The target is CLV82_0359, a UPF0102 family protein from Zeaxanthinibacter enoshimensis, or possibly one domain of it. The binding site spans several strands, a loop leading into a helix, and the C-terminal tail.

Target sequence: MRQQNREIGKRAEARAVTYLEKKGYTILETNNYYKRAEIDIIARKAGVLAVVEVKFRSSDYFRETVATVTSKKIKLMVMAADHYIQQNELDLETRFDIITYLEKSGKTEMQHLEDAFYHF

Starting design, a 64-residue helical minibinder: SREERIKALEATFEKEKDVKFKKQDKLLELIIEEGSEEAKKALKKLNEEMKALKKEYERKLEEV

In silico complex, binder last:
Amino acid sequence: MRQQNREIGKRAEARAVTYLEKKGYTILETNNYYKRAEIDIIARKAGVLAVVEVKFRSSDYFRETVATVTSKKIKLMVMAADHYIQQNELDLETRFDIITYLEKSGKTEMQHLEDAFYHF
Amino acid sequence: SREERIKALEATFEKEKDVKFKKQDKLLELIIEEGSEEAKKALKKLNEEMKALKKEYERKLEEV
Repeated sequence: MRQQNREIGKRAEARAVTYLEKKGYTILETNNYYKRAEIDIIARKAGVLAVVEVKFRSSDYFRETVATVTSKKIKLMVMAADHYIQQNELDLETRFDIITYLEKSGKTEMQHLEDAFYHF
Repeated sequence: SREERIKALEATFEKEKDVKFKKQDKLLELIIEEGSEEAKKALKKLNEEMKALKKEYERKLEEV
């Protein structure tokens, strides 16, 4: 159960990488980790650094295993993004995005929420 | 004193910020778990409110 959920999450992340590349993003890093904070995808396009959280959801089977995005997780993502920018001396505007995959009756619907949440 | 005014301002700002962040959490949950279009619209409005809150705090801090 937990191993299968990790594998499903990795598949969703790979799909999101492909989607972002098709949209003209350059993927800088996946599964970035800093002080217990984890960012699923770090990508760039023009002057924007997109920090992306990927969520997969099925109507019945996997709903419980997908972590929600909370203010606690958002704080951790911001800390990790700030570190990544400083470490790599980037001069980019950070944008926090969510990509969701909702599976229902064998169909998967993707949403890309640009600028999905705001933290200060 | 100036220090007391700054402390009161920060306390008010933190309380208002916490309320809005808790609302953001609930809206994000509805969007992620259910794809709620109503929650997406509410989140856009909330993000505008949060930006305005930050600007107002910065303005008031300069006046102290």

All structures here are computed, and each change in binding is a structure prediction model's judgment of the interface, not a measurement. The starting design is the current lead until a variant outperforms it.

What does serine do in place of Phe21, in the binder's first helix?

Prediction: Binding is expected to stay about the same. The phenylalanine rests against the target's Ser71 and His119, while serine only grazes Ser71, so the ring seems dispensable.

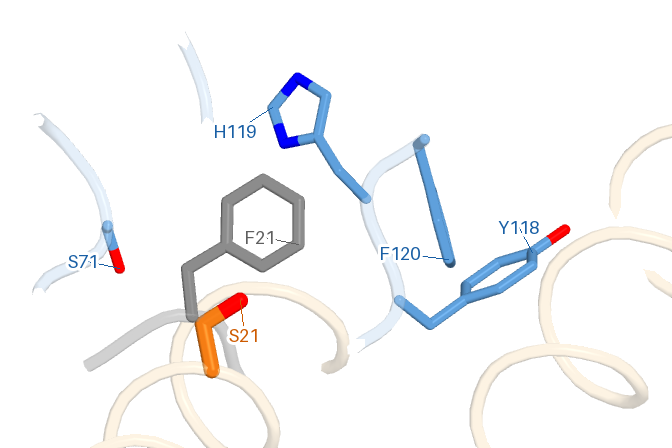
Serine in place of Phe21 near the target's Ser71, His119 and Phe120, with the old side chain gray, the new orange and the target blue. Here and below, any dashes link polar atoms that lie close in one sampled model; the description keeps to bonds found in a majority of the models.

How does phenylalanine fare in place of Asp25, one turn along?

Prediction: The variant is predicted to bind about as tightly. Aspartate hydrogen-bonds to the side chain and backbone of the target's Ser71. Phenylalanine gives up those bonds and lies against Val69 and Thr70 as the binder shifts, so nonpolar contact may make up the loss.

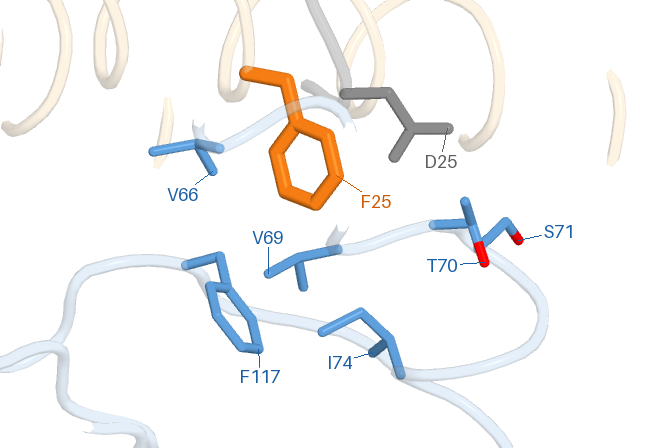
Phenylalanine in place of Asp25, with the target's Val69, Thr70 and Ser71.

What about serine in place of Glu34, late in the first helix?

Prediction: No real change in binding is expected. The glutamate has no lasting contact with the target, and serine only brushes the target's Arg57 and Leu102.

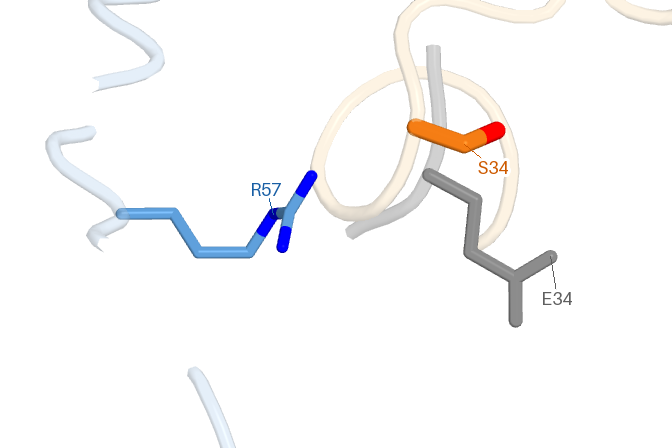
Serine in place of Glu34, with the target's Arg57.

What follows from tryptophan in place of Lys17, in the first helix?

Prediction: This variant is predicted to bind more weakly. Lysine lies against the target's terminal Phe120, whereas with tryptophan the binder cannot be placed reliably. A rigid double ring may fit poorly where a flexible chain sat.

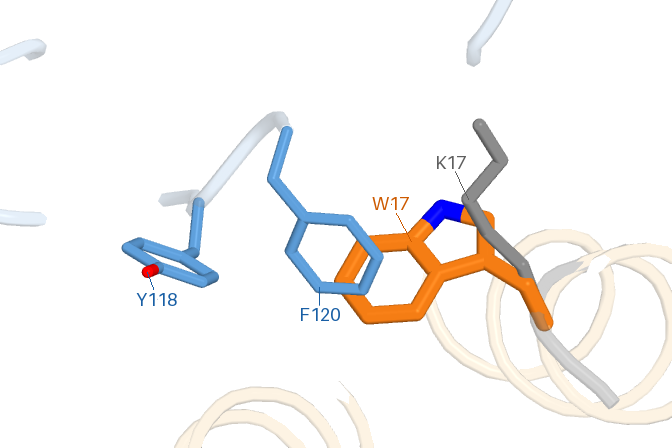
Tryptophan in place of Lys17, laid onto the earlier pose, with the target's Tyr118 and Phe120.

How does the first helix respond to tyrosine in place of Glu33?

Prediction: Expected binding holds steady. Glutamate touches the target's Arg57; tyrosine keeps that contact, adds a backbone hydrogen bond to it and reaches Arg63. Aromatic rings can pair well with arginine, but no advantage emerges here.

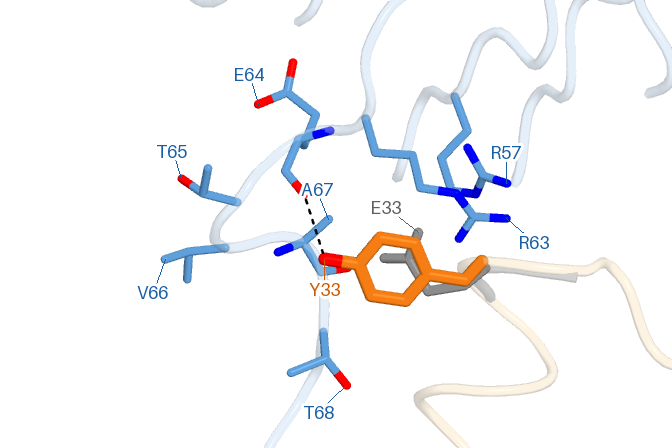
Tyrosine in place of Glu33, with the target's Arg57, Arg63 and neighboring loop.

And tryptophan in place of Ile32, next door?

Prediction: A weaker binder is expected. Isoleucine nestles among the target's Lys55, Val69 and Ile98, and the tryptophan variant finds no dependable position. The space probably cannot take so large a side chain.

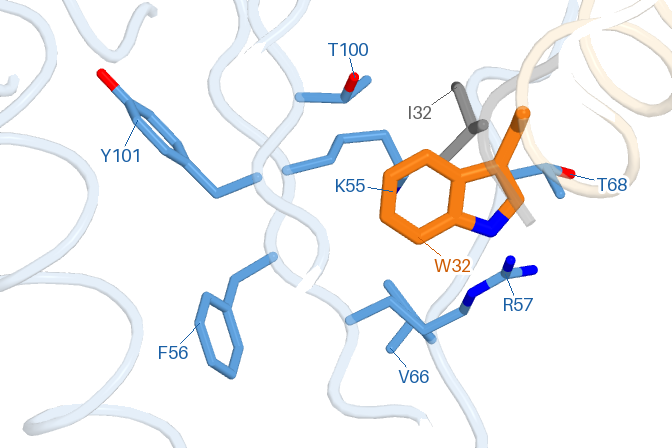
Tryptophan in place of Ile32, with the target's Lys55, Arg57, Thr68 and Thr100.

What is the effect of histidine in place of Phe13, earlier in that helix?

Prediction: The variant should bind much like the current lead, according to the model. Phenylalanine meets the target's Phe120 and histidine makes no stable contact, suggesting that this pairing of rings contributes little.

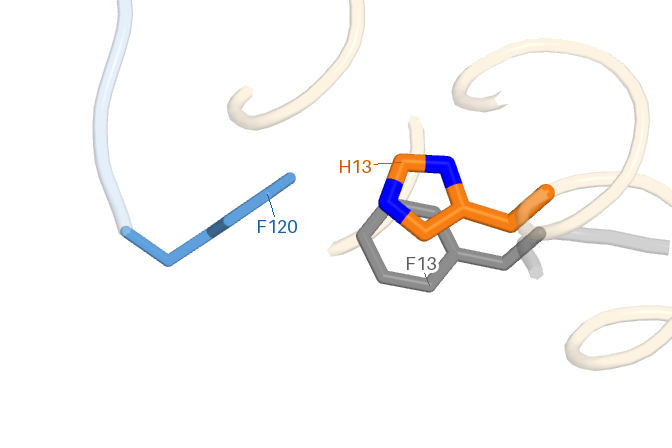
Histidine in place of Phe13, with the target's Phe120.

What happens with tryptophan in place of Glu34?

Prediction: Predicted binding hardly moves. Glutamate holds nothing on the target, and even tryptophan only skims the target's Arg57. With small and large replacements both tolerated, the position appears peripheral.

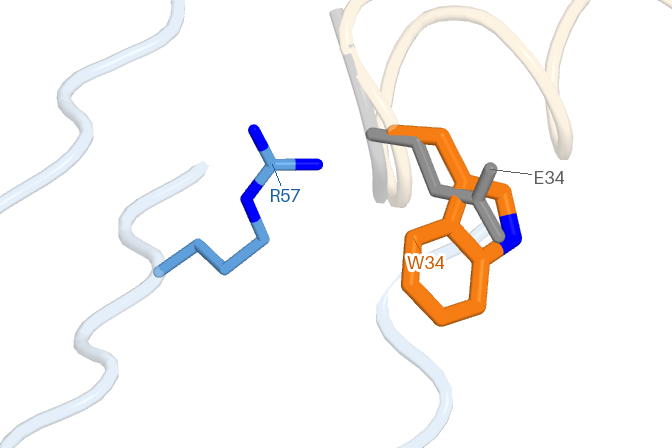
Tryptophan in place of Glu34, with the target's Arg57.

How does glutamate do in place of Leu28, in the first helix?

Prediction: The design is predicted to bind more weakly. Leucine sits against the target's Val69 and Phe117, and with glutamate the binder's placement becomes uncertain. Burying a charge against these nonpolar groups is probably costly.

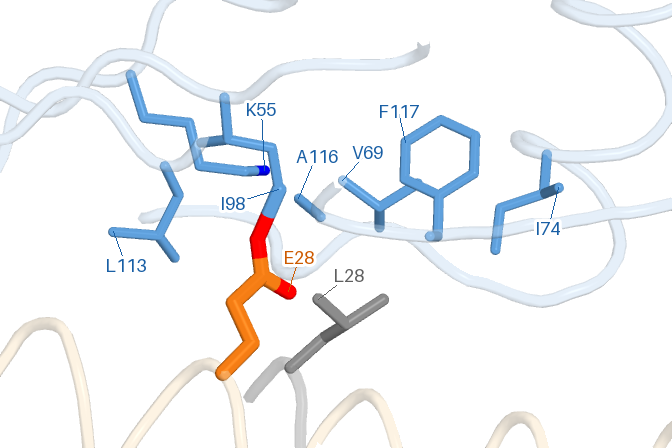
Glutamate in place of Leu28, with the target's Val69, Ile98 and Phe117.

What of the opposite charge, lysine in place of Leu28?

Prediction: This too is expected to be a weaker binder. No trustworthy arrangement replaces leucine's fit against the target's Val69 and Phe117. Since both charges do poorly, the spot likely needs a hydrophobic side chain.

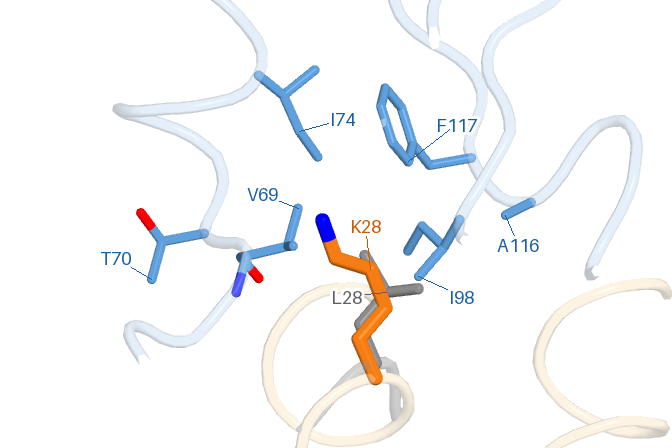
Lysine in place of Leu28, laid onto the earlier pose, with the target's Val69, Ile98 and Phe117.

What does tryptophan do in place of Glu33?

Prediction: Modelled binding remains level. Glutamate touches only the target's Arg57, while tryptophan adds a backbone hydrogen bond there and spreads across Arg63, Val66 and Thr68. Covering more of this loop is evidently not enough.

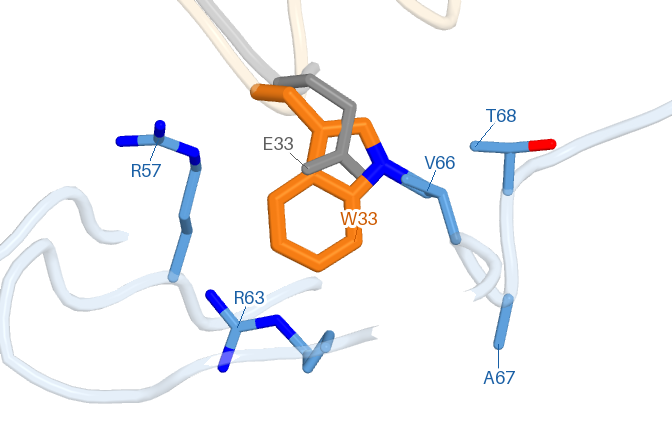
Tryptophan in place of Glu33, with the target's Arg57, Arg63, Val66 and Thr68.

What comes of glutamate in place of Asp25?

Prediction: The variant is predicted to bind more tightly, and it becomes the current lead. Both acids touch the target's Thr70 and hydrogen-bond to the side chain and backbone of Ser71, while the binder's Ile32 now loses Val69 and Ile98. These contacts do not explain the gain, though the longer chain may reach Ser71 with less strain.

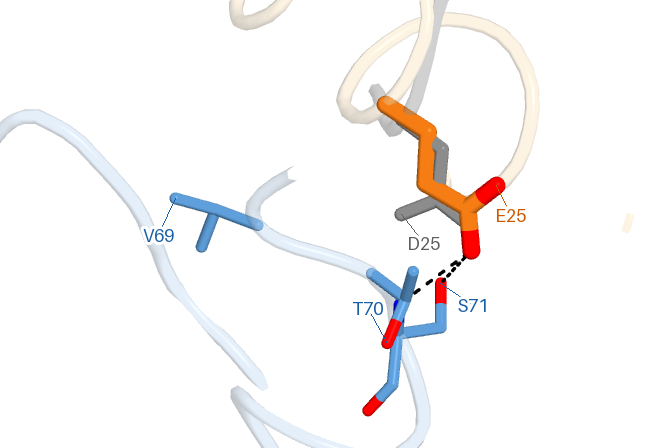
Glutamate in place of Asp25, with the target's Val69, Thr70 and Ser71.

With Glu25 carried forward, how does asparagine fare in place of Glu33?

Prediction: Little difference in binding is expected. In the current lead, Glu33 forms a salt bridge with the target's Arg57. Asparagine offers a neutral hydrogen bond instead, which seems to serve as well.

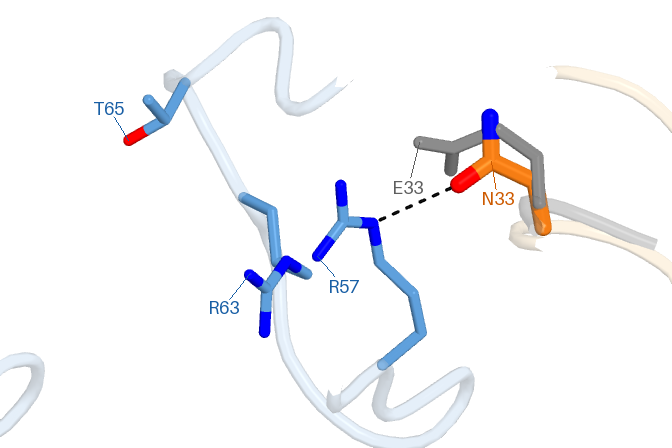
Asparagine in place of Glu33, with the target's Arg57, Arg63 and Thr65.

What about leucine in place of Asn47, in the binder's second helix?

Prediction: A stronger binder is expected, and this variant takes over as the current lead. Asparagine hydrogen-bonds to the backbone of the target's Asp115, whereas leucine settles against Ala116 and Phe117. The binder's Lys54 also gains a hydrogen bond to Tyr118. This nonpolar stretch of the tail plausibly prefers a hydrocarbon partner.

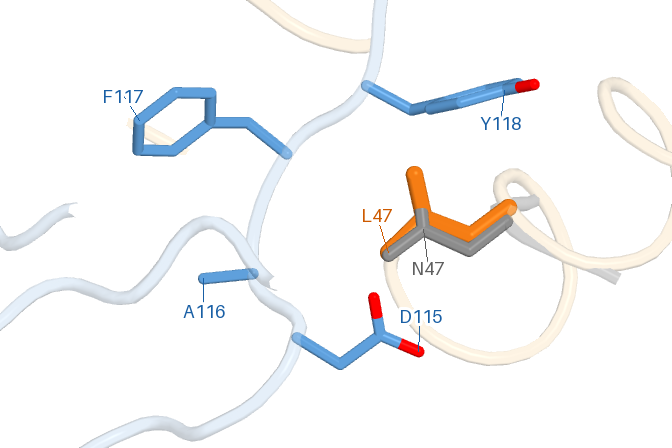
Leucine in place of Asn47, with the target's Asp115, Ala116, Phe117 and Tyr118.

What happens with lysine in place of Glu25?

Prediction: The design is predicted to bind far more weakly. Glutamate hydrogen-bonds to the target's Ser71, and the lysine variant cannot be positioned with confidence. Phenylalanine lost those bonds harmlessly in the starting design, so the positive charge is the likelier problem. Ser71 lies at the start of a helix, where exposed backbone NH groups generally favor acids.

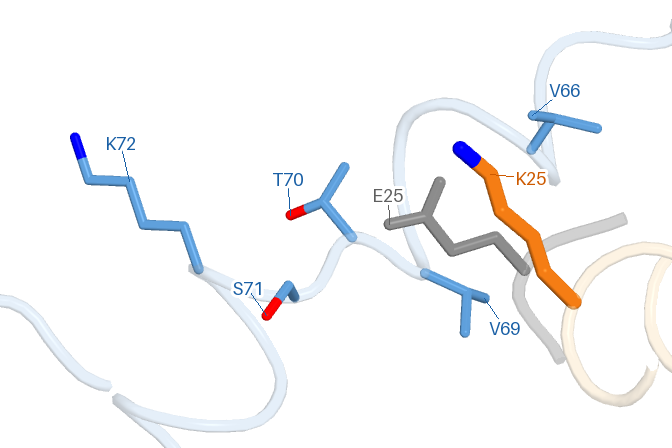
Lysine in place of Glu25, with the target's Thr70, Ser71 and Lys72.

How does valine do in place of Phe21?

Prediction: This variant is predicted to bind far more tightly and is now the current lead, keeping Glu25 and Leu47. Phenylalanine had a backbone hydrogen bond with the target's Ser71 and touched His119 and Phe120; valine touches only Phe120. Meanwhile, the binder's Glu25 gains a backbone hydrogen bond with Thr68, Glu29 reaches Val66, and Phe13 regains Phe120. A compact nonpolar side chain may let the helix seat better. Smallness alone seems insufficient, since serine brought no gain, albeit in the starting design.

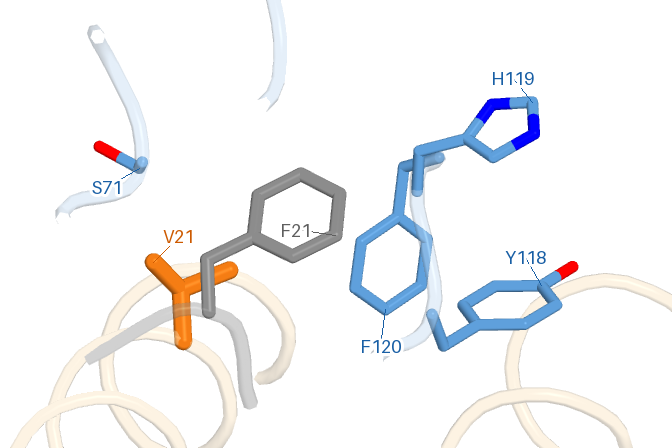
Valine in place of Phe21, with the target's Ser71, Tyr118, His119 and Phe120.

What does glycine do in place of the neighboring Lys22?

Prediction: Expect a weaker binder. Neither residue keeps in contact with the target, yet the binder's Glu25 and Glu29 lose their backbone hydrogen bonds with the target's Thr68. Glycine tends to loosen helices, so the effect is probably indirect.

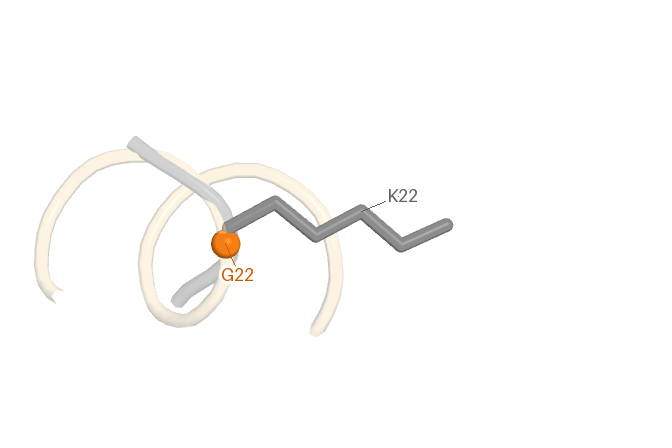
Glycine in place of Lys22, with no target residue close enough to be drawn.

How does asparagine in place of Glu33 fare in the current lead?

Prediction: Computed binding is essentially unchanged. Glutamate now forms salt bridges with the target's Arg57 and Arg63, touches Val66 and hydrogen-bonds to the backbone of Ala67. Asparagine makes just a hydrogen bond to Arg57, so that elaborate network appears optional.

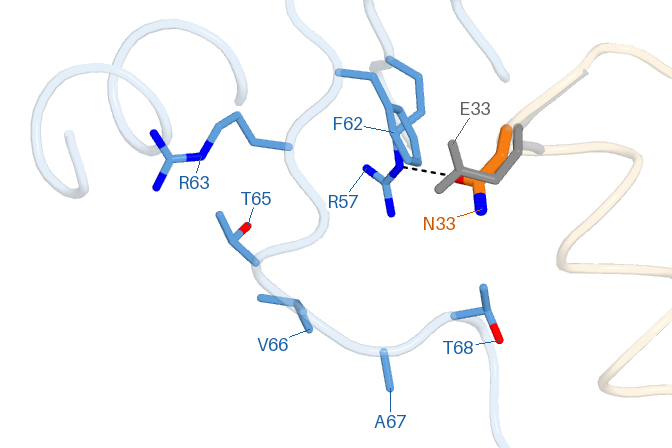
Asparagine in place of Glu33, with the target's Arg57, Arg63, Val66 and Ala67.

And valine in place of Lys40, in the second helix?

Prediction: The variant is expected to be a comparable binder. Lysine hydrogen-bonds to the target's Gln111 and leans on Leu113, while the shorter valine scarcely reaches either. These contacts seem to add little.

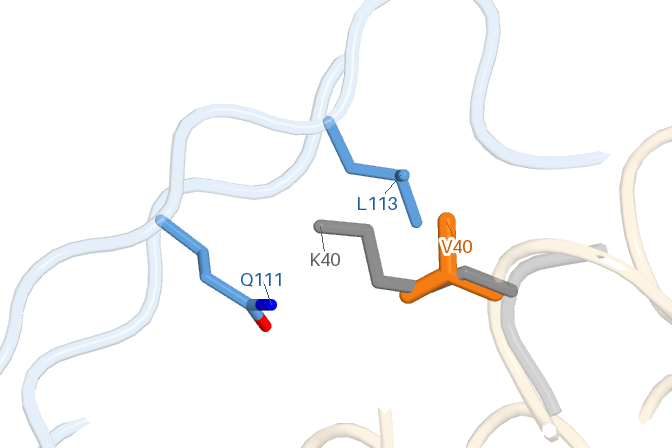
Valine in place of Lys40, with the target's Gln111 and Leu113.

The best design overall carries Val21, Glu25 and Leu47. It is predicted to bind far more tightly than the starting design, with a confidently modelled interface.

Final sequence: SREERIKALEATFEKEKDVKVKKQEKLLELIIEEGSEEAKKALKKLLEEMKALKKEYERKLEEV

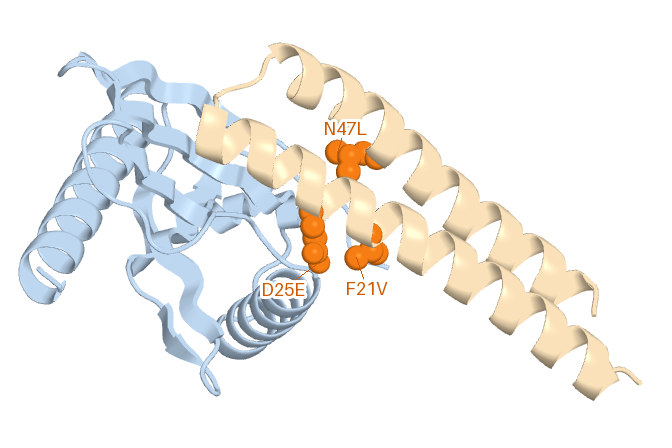
The final complex, with the target pale blue, the binder pale orange and side chains that differ from the start as orange spheres.

What, then, does this target want from a binder?

The predictions favor compact valine at binder position 21, beside the target's Phe120; glutamate at 25, hydrogen-bonding to Ser71; and leucine at 47, against Phe117 and Tyr118. They also favor keeping isoleucine at 32, slender lysine at 17 and hydrophobic leucine at 28, although Leu28 was tested only in the starting design and shows no steady contact in the final one. Binder positions 13, 33, 34 and 40 tolerate the replacements tried, without gaining from them. The predictions argue against tryptophan at 17 or 32, either charge at 28, helix-loosening glycine at 22 and, most strongly, lysine at 25.